Reading a nanobody interface with ribosome-binding factor A

The starting design is a 116-residue nanobody that sits across a largely helical surface of ribosome-binding factor A from Clostridia, touching it with all three CDR loops and part of the framework. Every structure and binding outcome here is a computer prediction, not a laboratory measurement.

Target sequence: MKEKREKRLEKEFRKNIYELLTSKIKNPYITEMFAITAVTVTSDLETADVYVSVFSGSEEAKQRTFEAIASSAGEVRTLLSREMRIRTVPKLNFKKDESFAYGAKIDKIIDGFTYGEHNDDN

Starting nanobody: QLQLVESGGGLVQAGGSMRLSCAASGTIKSFLMGWHRQAPGKQRELVAKIFNDVPTYDDSVKGRFTISRDNTKNTVYLQMNSLKVEDTAVYYCAALHLGGDPKPYWGQGTQVTVSS

Co-folded model of the target and the binder:
């Protein structure tokens, strides 16, 4: 059964996880710019796959940043419960988003803040 | 959502200085913030951006311009020194939240005119 509630929850997780990682998590190894590109929650709501794209010219810095983000999963889960006022937050599995199309879209947006009459993510 | 209002533009002689401000209607801490400019007949170009308090500059302004932010006032600044006639443009403040749908928010722009 597909529910609009699950899609809304995934959008809220996506935004809130990003904000927690950029404002509350104090990890000095999160050094590179990153995006949360998608969140997919399992139908039983027990786990969530959190897809991350990291942007850097250094592959070492990309990997270090990703690992730091992933190691924060437990703290992010705890803060997410508090921020969203929910008691049952899925276990967070951070995954690299290596989608070429999405990465190219974000790079273009970051470099120029797109000038066209359409946003690429519509 | 987020609204951005630029101020501080105007007329200045070459070699002069000017500071632009961008007031945001909400919290900007998690945003990629940027200043862009568009000269007559040219495409809008990124001048400076700041993420996690780390600034990045276009080569044409490096050493002359400084981007900064005050998260408590939800305001982003662009300090422009050693201004050149080539810096004449409409300057736009922009914001991008990379955790949601990456749709930029733009201000309406402020004119900067550098006279010789």
């Amino acid at each position: 059964m597909k529910e609009k509630r699950e899609k809304r929850l995934e959008k809220e997780f996506r935004k809130n996880i990003y904000e927690l990682l950029t404002s509350k998590i104090k990890n000095p190894y999160i050094t590179e710019m990153f995006a949360i590109t998608a969140v997919t929650v399992t139908s039983d709501l027990e786990t969530a796959d959190v897809y991350v794209s990291v942007f850097s010219g250094s592959e070492e810095a990309k990997q270090r940043t990703f690992e730091a983000i992933a190691s924060s999963a437990g703290e992010v889960r705890t803060l997410l419960s508090r921020e969203m006022r929910i008691r049952t937050v899925p276990k967070l599995n951070f995954k690299k988003d290596e989608s070429f199309a999405y990465g190219a879209k974000i790079d273009k947006i970051i470099d120029g803040f797109t000038y066209g009459e359409h946003n690429d993510d519509n | 959502q987020l609204q951005l209002v630029e101020s501080g533009g105007g007329l200045v002689q070459a070699g002069g200085s000017m500071r632009l401000s961008c007031a945001a209607s909400g919290t900007i801490k998690s945003f990629l913030m940027g200043w862009h400019r568009q000269a007559p007949g040219k495409q809008r170009e990124l001048v400076a951006k700041i993420f996690n308090d780390v600034p990045t500059y276009d080569d044409s302004v490096k050493g002359r311009f400084t981007i900064s932010r005050d998260n408590t006032k939800n305001t982003v600044y662009l300090q422009m020194n050693s201004l050149k006639v080539e810096d004449t443009a409409v300057y736009y403040c922009a914001a991008l939240h990379l955790g949601g749908d990456p749709k930029p928010y733009w201000g309406q722009g402020t004119q900067v005119t550098v006279s010789s």

Residues are numbered sequentially along each chain, without an antibody numbering scheme. The binder's K29, S30, F51 and H97 meet the target helix carrying Y18, E19, T22 and S23, while its L98 lies against the target stretch from M33 to I36. Binder residues L32, H36, A94, L96, P104 and W106 gather around F113, on a helix near the target's C-terminus.

Each round mutates the binder and compares the variant with the reference, meaning the best design so far. Only improvements are carried forward.

Q: Would you expect H97A to loosen this binder's hold on the target?

A: Yes, the predicted hold is far looser. In the reference, this CDR3 histidine rests against target Y18 and hydrogen-bonds to target E19. Alanine has neither a ring nor a polar group, which probably explains the loss, although the variant cannot be placed reliably on the target.

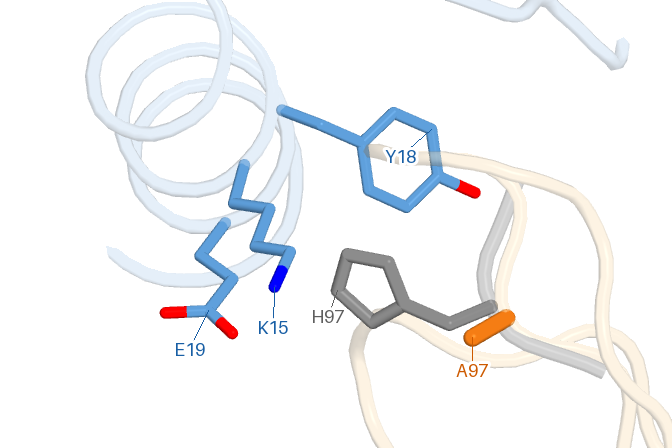
H97A is shown with the old side chain in gray, the new one in orange, and target K15, Y18 and E19 in blue. In every panel, a dashed line is a polar contact in that particular model; the text goes by what most predictions agree on, which may be fewer bonds.

Q: Following L98D and G99A, how does the binder compare with the reference?

A: It is predicted to bind far worse. In CDR3, L98 lies against target Y18, M33, F34 and A35 and pairs its backbone with that of I36, while G99 only grazes the target. The variant has no dependable modelled position. A charge in leucine's greasy niche is a plausible cause, but the two mutations cannot be separated here.

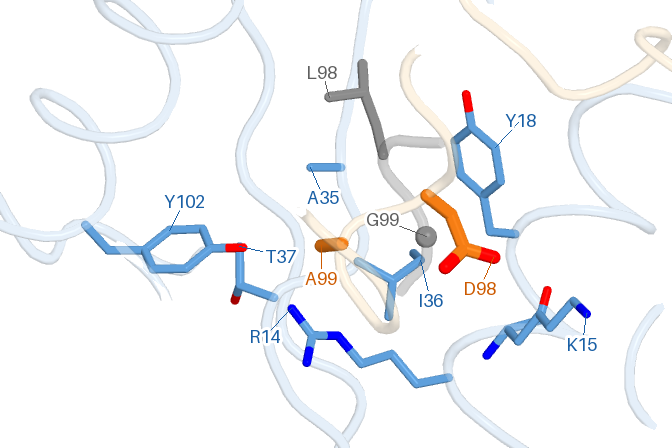
L98D and G99A are laid onto the reference pose, near target R14, K15, Y18, A35 and I36.

Q: Is the G99P variant worse at binding the target than the reference?

A: Yes, it is predicted to be worse. G99 only brushes target R14, K15 and Y18, and the proline variant's placement is uncertain, so contacts explain little. The loop may need a backbone shape that glycine allows and proline resists.

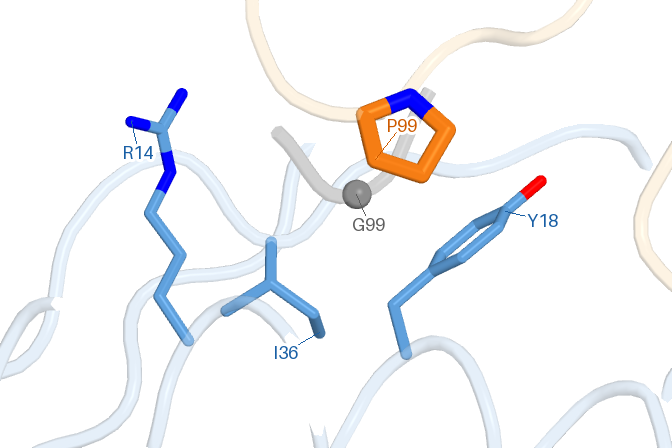
G99P appears beside target R14, Y18 and I36.

Q: Is the F51P variant better, worse or the same as the reference for binding?

A: Far worse, by prediction. F51 in CDR2 presses its ring against target T22 and M33, and with proline no convincing complex emerges. Proline removes that broad surface and may also distort the binder's backbone.

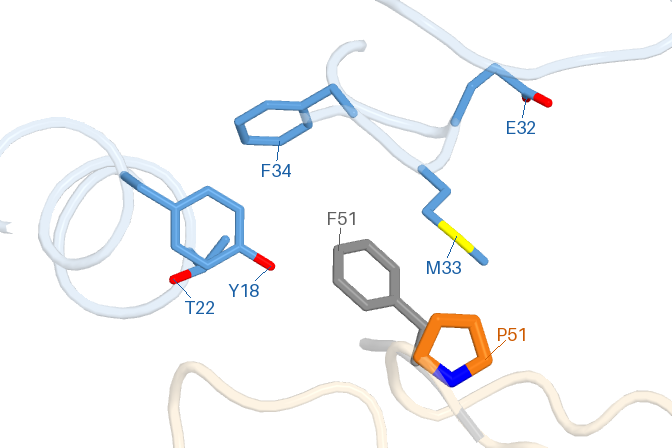
F51P is overlaid on the reference pose, with target Y18, T22, E32, M33 and F34.

Q: Is binding to the target preserved in the F51L variant?

A: No, predicted binding is greatly reduced, and again the binder finds no clear seat. Leucine is hydrophobic and easy on the backbone, so this result suggests that the surface at target T22 and M33 needs the size or flatness of phenylalanine.

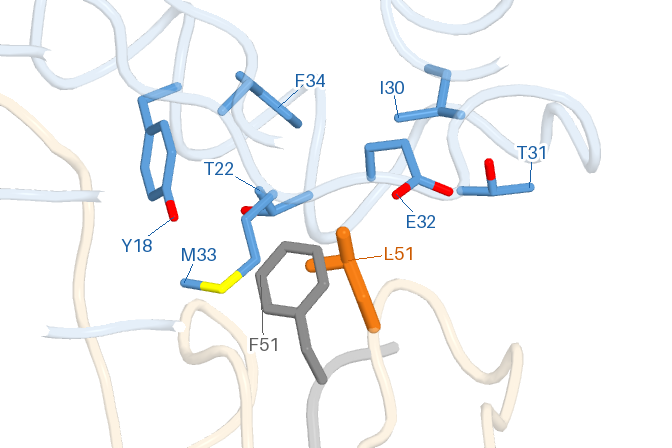
F51L is drawn among target residues including T22, E32, M33 and F34.

Q: What does L96I do to affinity for the target?

A: It leaves predicted affinity about the same, so the starting design remains the reference. L96 in CDR3 touches target I109 and F113, whereas isoleucine keeps only I109. Leucine's particular fit against F113 appears dispensable.

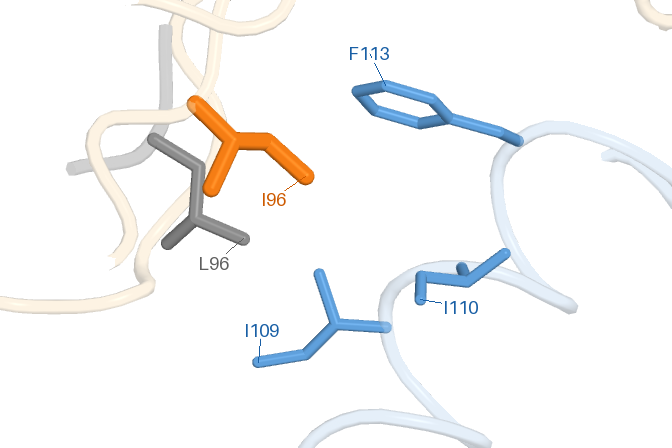
L96I faces target I109, I110 and F113.

Q: Would you expect N52R to loosen the binder's hold?

A: No, the predicted hold is much tighter, and N52R joins the reference. Asparagine at this CDR2 position hardly reaches target T22 and I30. Arginine lies against both and hydrogen-bonds to the target backbone at L21, I25, N27 and I30. Where a helix gives way to a loop, carbonyl oxygens are often left free, and arginine's long reach and hydrogen-bond donors probably suit them.

The whole binder also shifts. Its L98 leaves target M33 and F34 and gains a backbone hydrogen bond to target Y18, while its K29 comes near target K24.

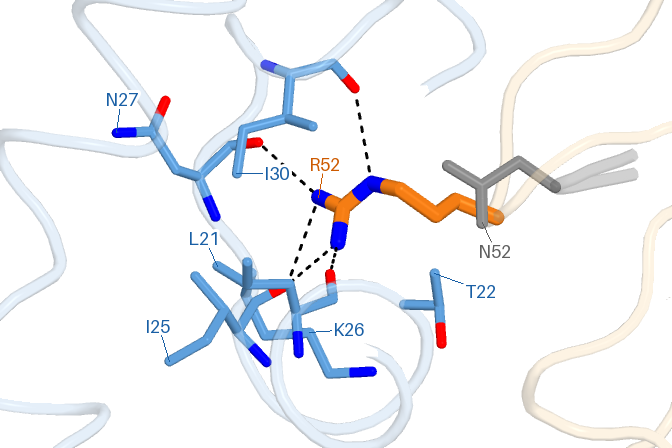
N52R is shown with target L21, T22, I25, K26, N27 and I30.

Q: Following K29S, how does the binder compare with the reference?

A: It is predicted to bind comparably, and K29 stays. This CDR1 lysine leans on target S23 but sits near the like charge of target K24. Serine only skims target T22 and S23. Lost packing may offset the relief from repulsion, or neither may matter much.

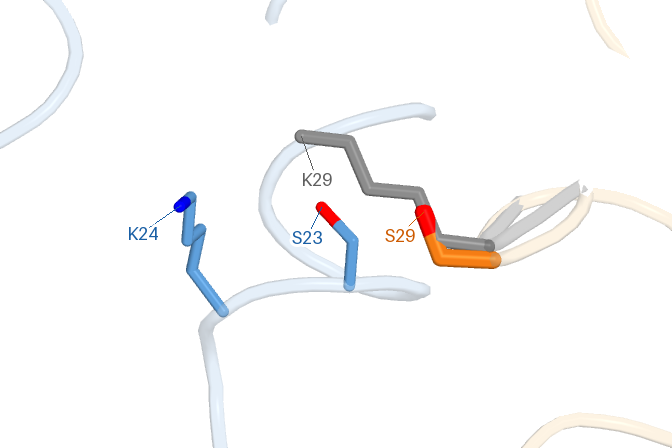
K29S sits beside target S23 and K24.

Q: Is the L98W variant worse at binding than the reference?

A: Yes, far worse in the prediction. Leucine contacts target Y18 through both packing and a backbone hydrogen bond. Tryptophan spreads over target Y18, M33, F55, I106 and I110 but lacks that bond. Touching more residues need not mean fitting better, and the large ring may be too bulky for the loop to settle.

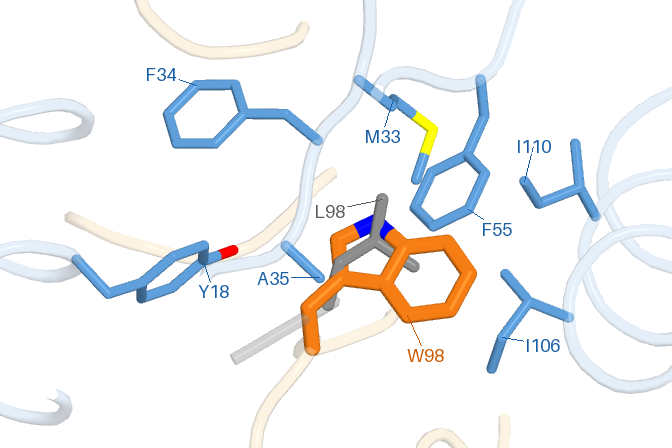
L98W is surrounded by target residues including Y18, M33, F55, I106 and I110.

Q: Is the F51K variant better, worse or the same for binding?

A: Much worse, as modelled. In the current reference, F51 covers target T22, E32, M33 and F34. Lysine might seem a partner for target E32, yet the variant yields no trustworthy pose. As with proline and leucine, the missing aromatic ring is the likely cause.

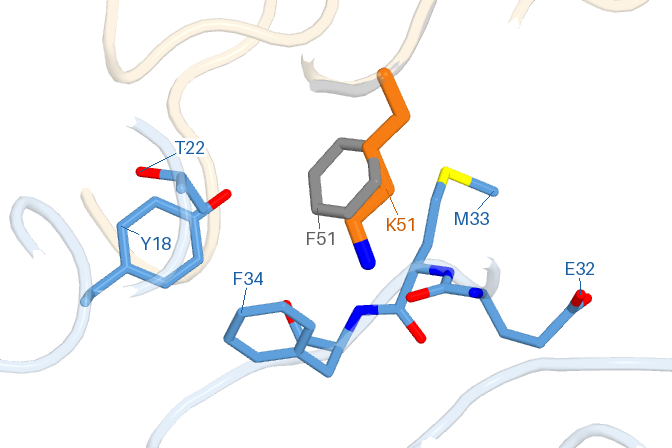
F51K is superimposed on the reference pose, near target Y18, T22, E32, M33 and F34.

Q: Is binding preserved in the variant carrying G34D and L98I?

A: Yes, predicted binding is essentially preserved, and neither mutation is kept. G34 in CDR1 lightly touches target F113, while aspartate makes no lasting contact. Isoleucine at 98 trades target Y18 for M33, F55 and I106, with a backbone hydrogen bond to target Y102. Binder S30 gains packing against target Y18, but S30 and H97 lose their hydrogen bonds to target E19. Each mutation may be harmless, or their effects may cancel.

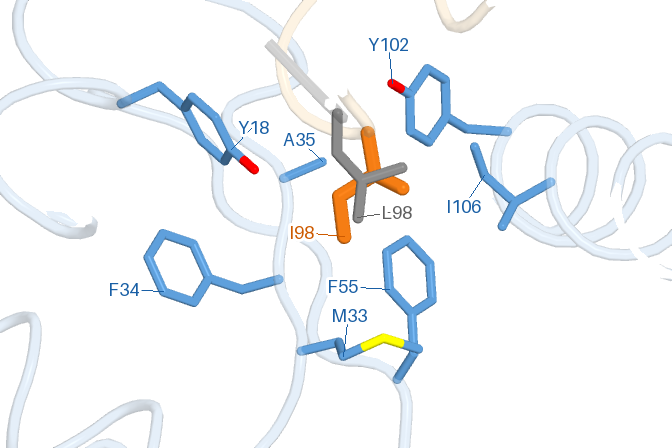
L98I is pictured with target residues including Y18, M33, F55, Y102 and I106.

Q: What does H97M do to affinity?

A: It reduces the computed affinity. Methionine scarcely meets target Y18 and gives up histidine's hydrogen bond to target E19, which binder S30 also releases. Those bonds vanish in the previous round at no net cost, so the ring's packing against Y18 may be what both methionine and alanine chiefly lack.

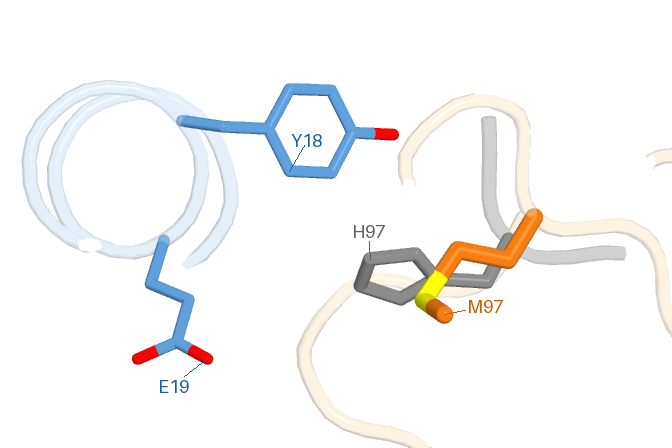
H97M lies next to target Y18 and E19.

Q: Would you expect L98Y to loosen the hold on the target?

A: Yes, the modelled hold loosens. Tyrosine still lies against target Y18, adds F34, A35 and F55, and hydrogen-bonds to T114 and, backbone to backbone, to I36. However, leucine's backbone bond to Y18 goes, as do the contacts of binder S30 with target E19 and binder V54 with target T31. Like tryptophan, this aromatic side chain seems to disturb more than it adds.

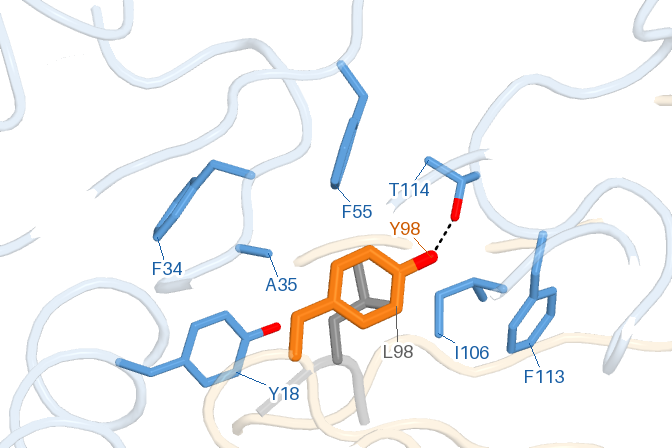
L98Y is shown among target residues including Y18, F34, A35, F55 and T114.

Q: Following P104L, how does the binder compare with the reference?

A: It is predicted to bind better, and P104L is carried forward with N52R. In the reference, this CDR3 proline only grazes target F113. Leucine settles against target I109, G112 and F113, and binder L46 and K49 also come to rest on F113. Glycine leaves an open patch on a helix, and the longer hydrophobic side chain plausibly covers the one at G112.

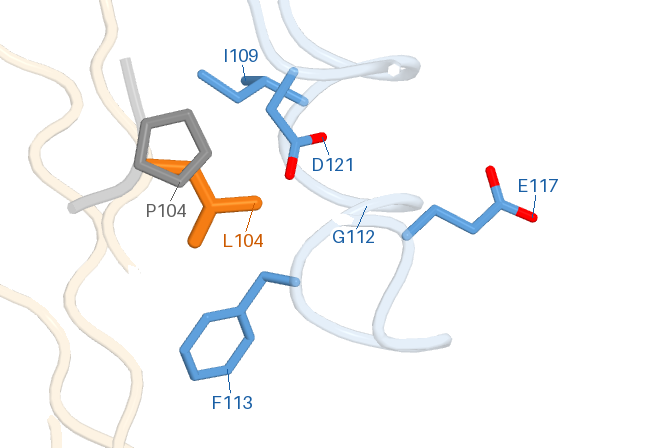
P104L appears with target I109, G112, F113, E117 and D121.

Q: Is the variant with R52S and L104Q worse at binding than the reference?

A: Yes, it is predicted to be far worse. Of arginine's hydrogen bonds to the target backbone, serine retains only the one to I30. Polar glutamine merely brushes target I109, G112 and F113, where leucine sits snugly, and binder F51 loses target T22. Both mutations probably hurt, though their shares are unknown.

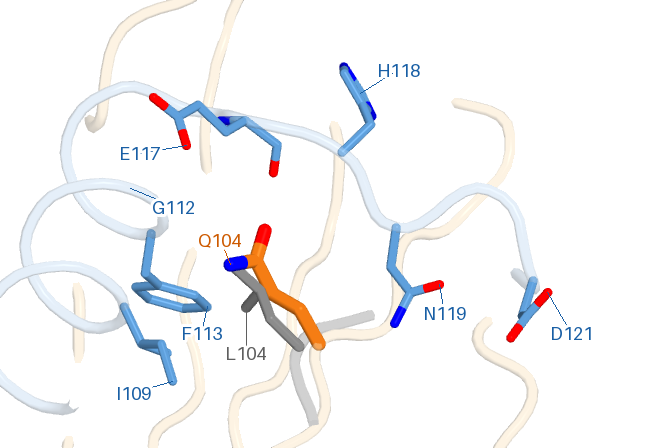
L104Q is drawn near target residues including I109, G112, F113 and H118.

Q: With L32A and L96A together, is binding better, worse or the same?

A: Better, by prediction, and both enter the reference. In CDR1, A32 keeps leucine's contacts with target M33 and F113. In CDR3, A96 keeps target F113 but gives up I109 and I110. Elsewhere, binder L98 reaches target I109, and target K105 gains a salt bridge with binder D101 and a hydrogen bond with the backbone of binder P102. Some contacts lapse, including binder L46 with target F113. Smaller side chains may let CDR3 reseat along the helix, but neither mutation can be credited alone.

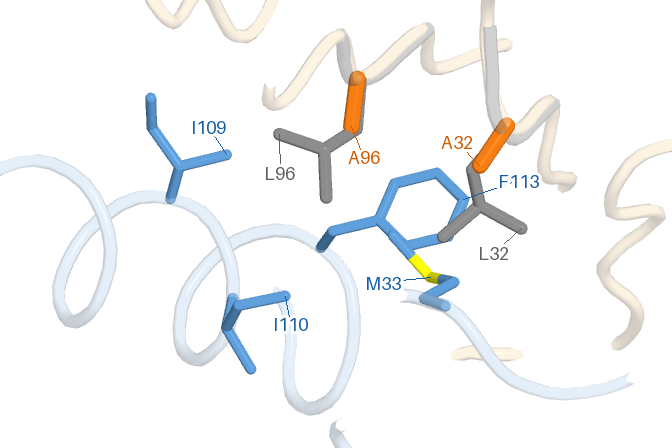
L32A and L96A are shown with target M33, I109, I110 and F113.

Q: Is binding preserved in the G34I variant?

A: No, predicted binding is reduced. Isoleucine presses on target F113, which glycine hardly touches, so the contacts alone do not explain the loss. A branched side chain may crowd that ring, whereas the earlier aspartate, tolerated alongside L98I, makes no steady contact with it.

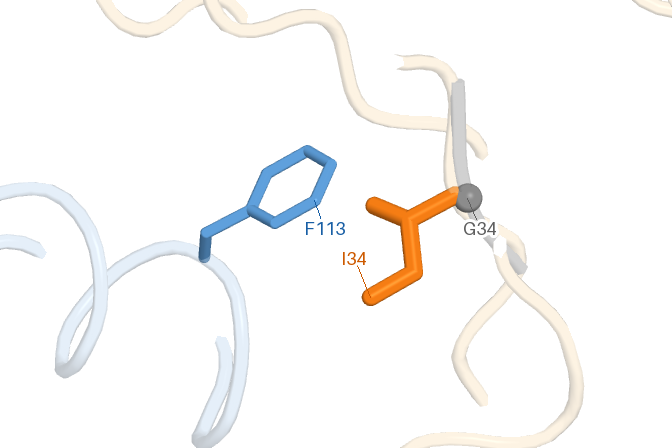
G34I is seen beside target F113.

Q: What does A95I do to affinity for the target?

A: It lowers the predicted affinity. Alanine and isoleucine at this CDR3 position both make only glancing contact with target F113, so the interface offers no explanation. The added bulk may disturb the base of the binder's own loop.

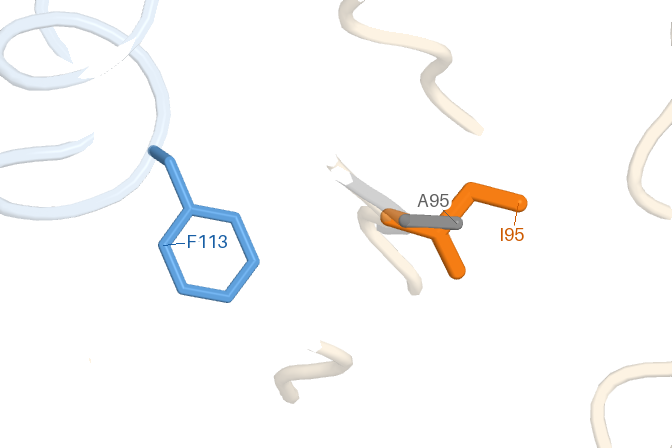
A95I is pictured with target F113.

The best design overall carries L32A, N52R, L96A and P104L. It is predicted to bind far better than the start, and its interface is modelled with confidence.

Final nanobody: QLQLVESGGGLVQAGGSMRLSCAASGTIKSFAMGWHRQAPGKQRELVAKIFRDVPTYDDSVKGRFTISRDNTKNTVYLQMNSLKVEDTAVYYCAAAHLGGDPKLYWGQGTQVTVSS

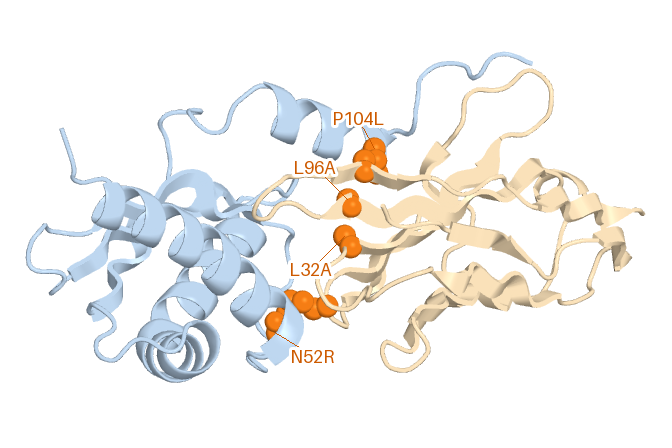
The whole final complex shows the target in pale blue, the binder in pale orange, and side chains that differ from the start as orange spheres.

For this target, the predictions favor a binder that holds two neighboring regions. Around target Y18 to F34, they favor arginine at binder position 52 to reach the target backbone, phenylalanine at 51 to cover T22 and M33, and histidine at 97 against Y18 and E19. Binder position 98 suits a medium aliphatic side chain, leucine or possibly isoleucine, followed by glycine at 99.

Along the target helix from K105 to F113, they favor leucine at binder position 104 and small residues around F113: alanine at 32 and 96 as a pair, with glycine at 34 and alanine at 95. In that arrangement, binder D101 can pair with target K105.

The predictions argue against removing the ring at binder position 51 or 97, shortening 52, placing an aromatic or probably a charged residue at 98, stiffening 99 with proline, or putting isoleucine at 34 or 95.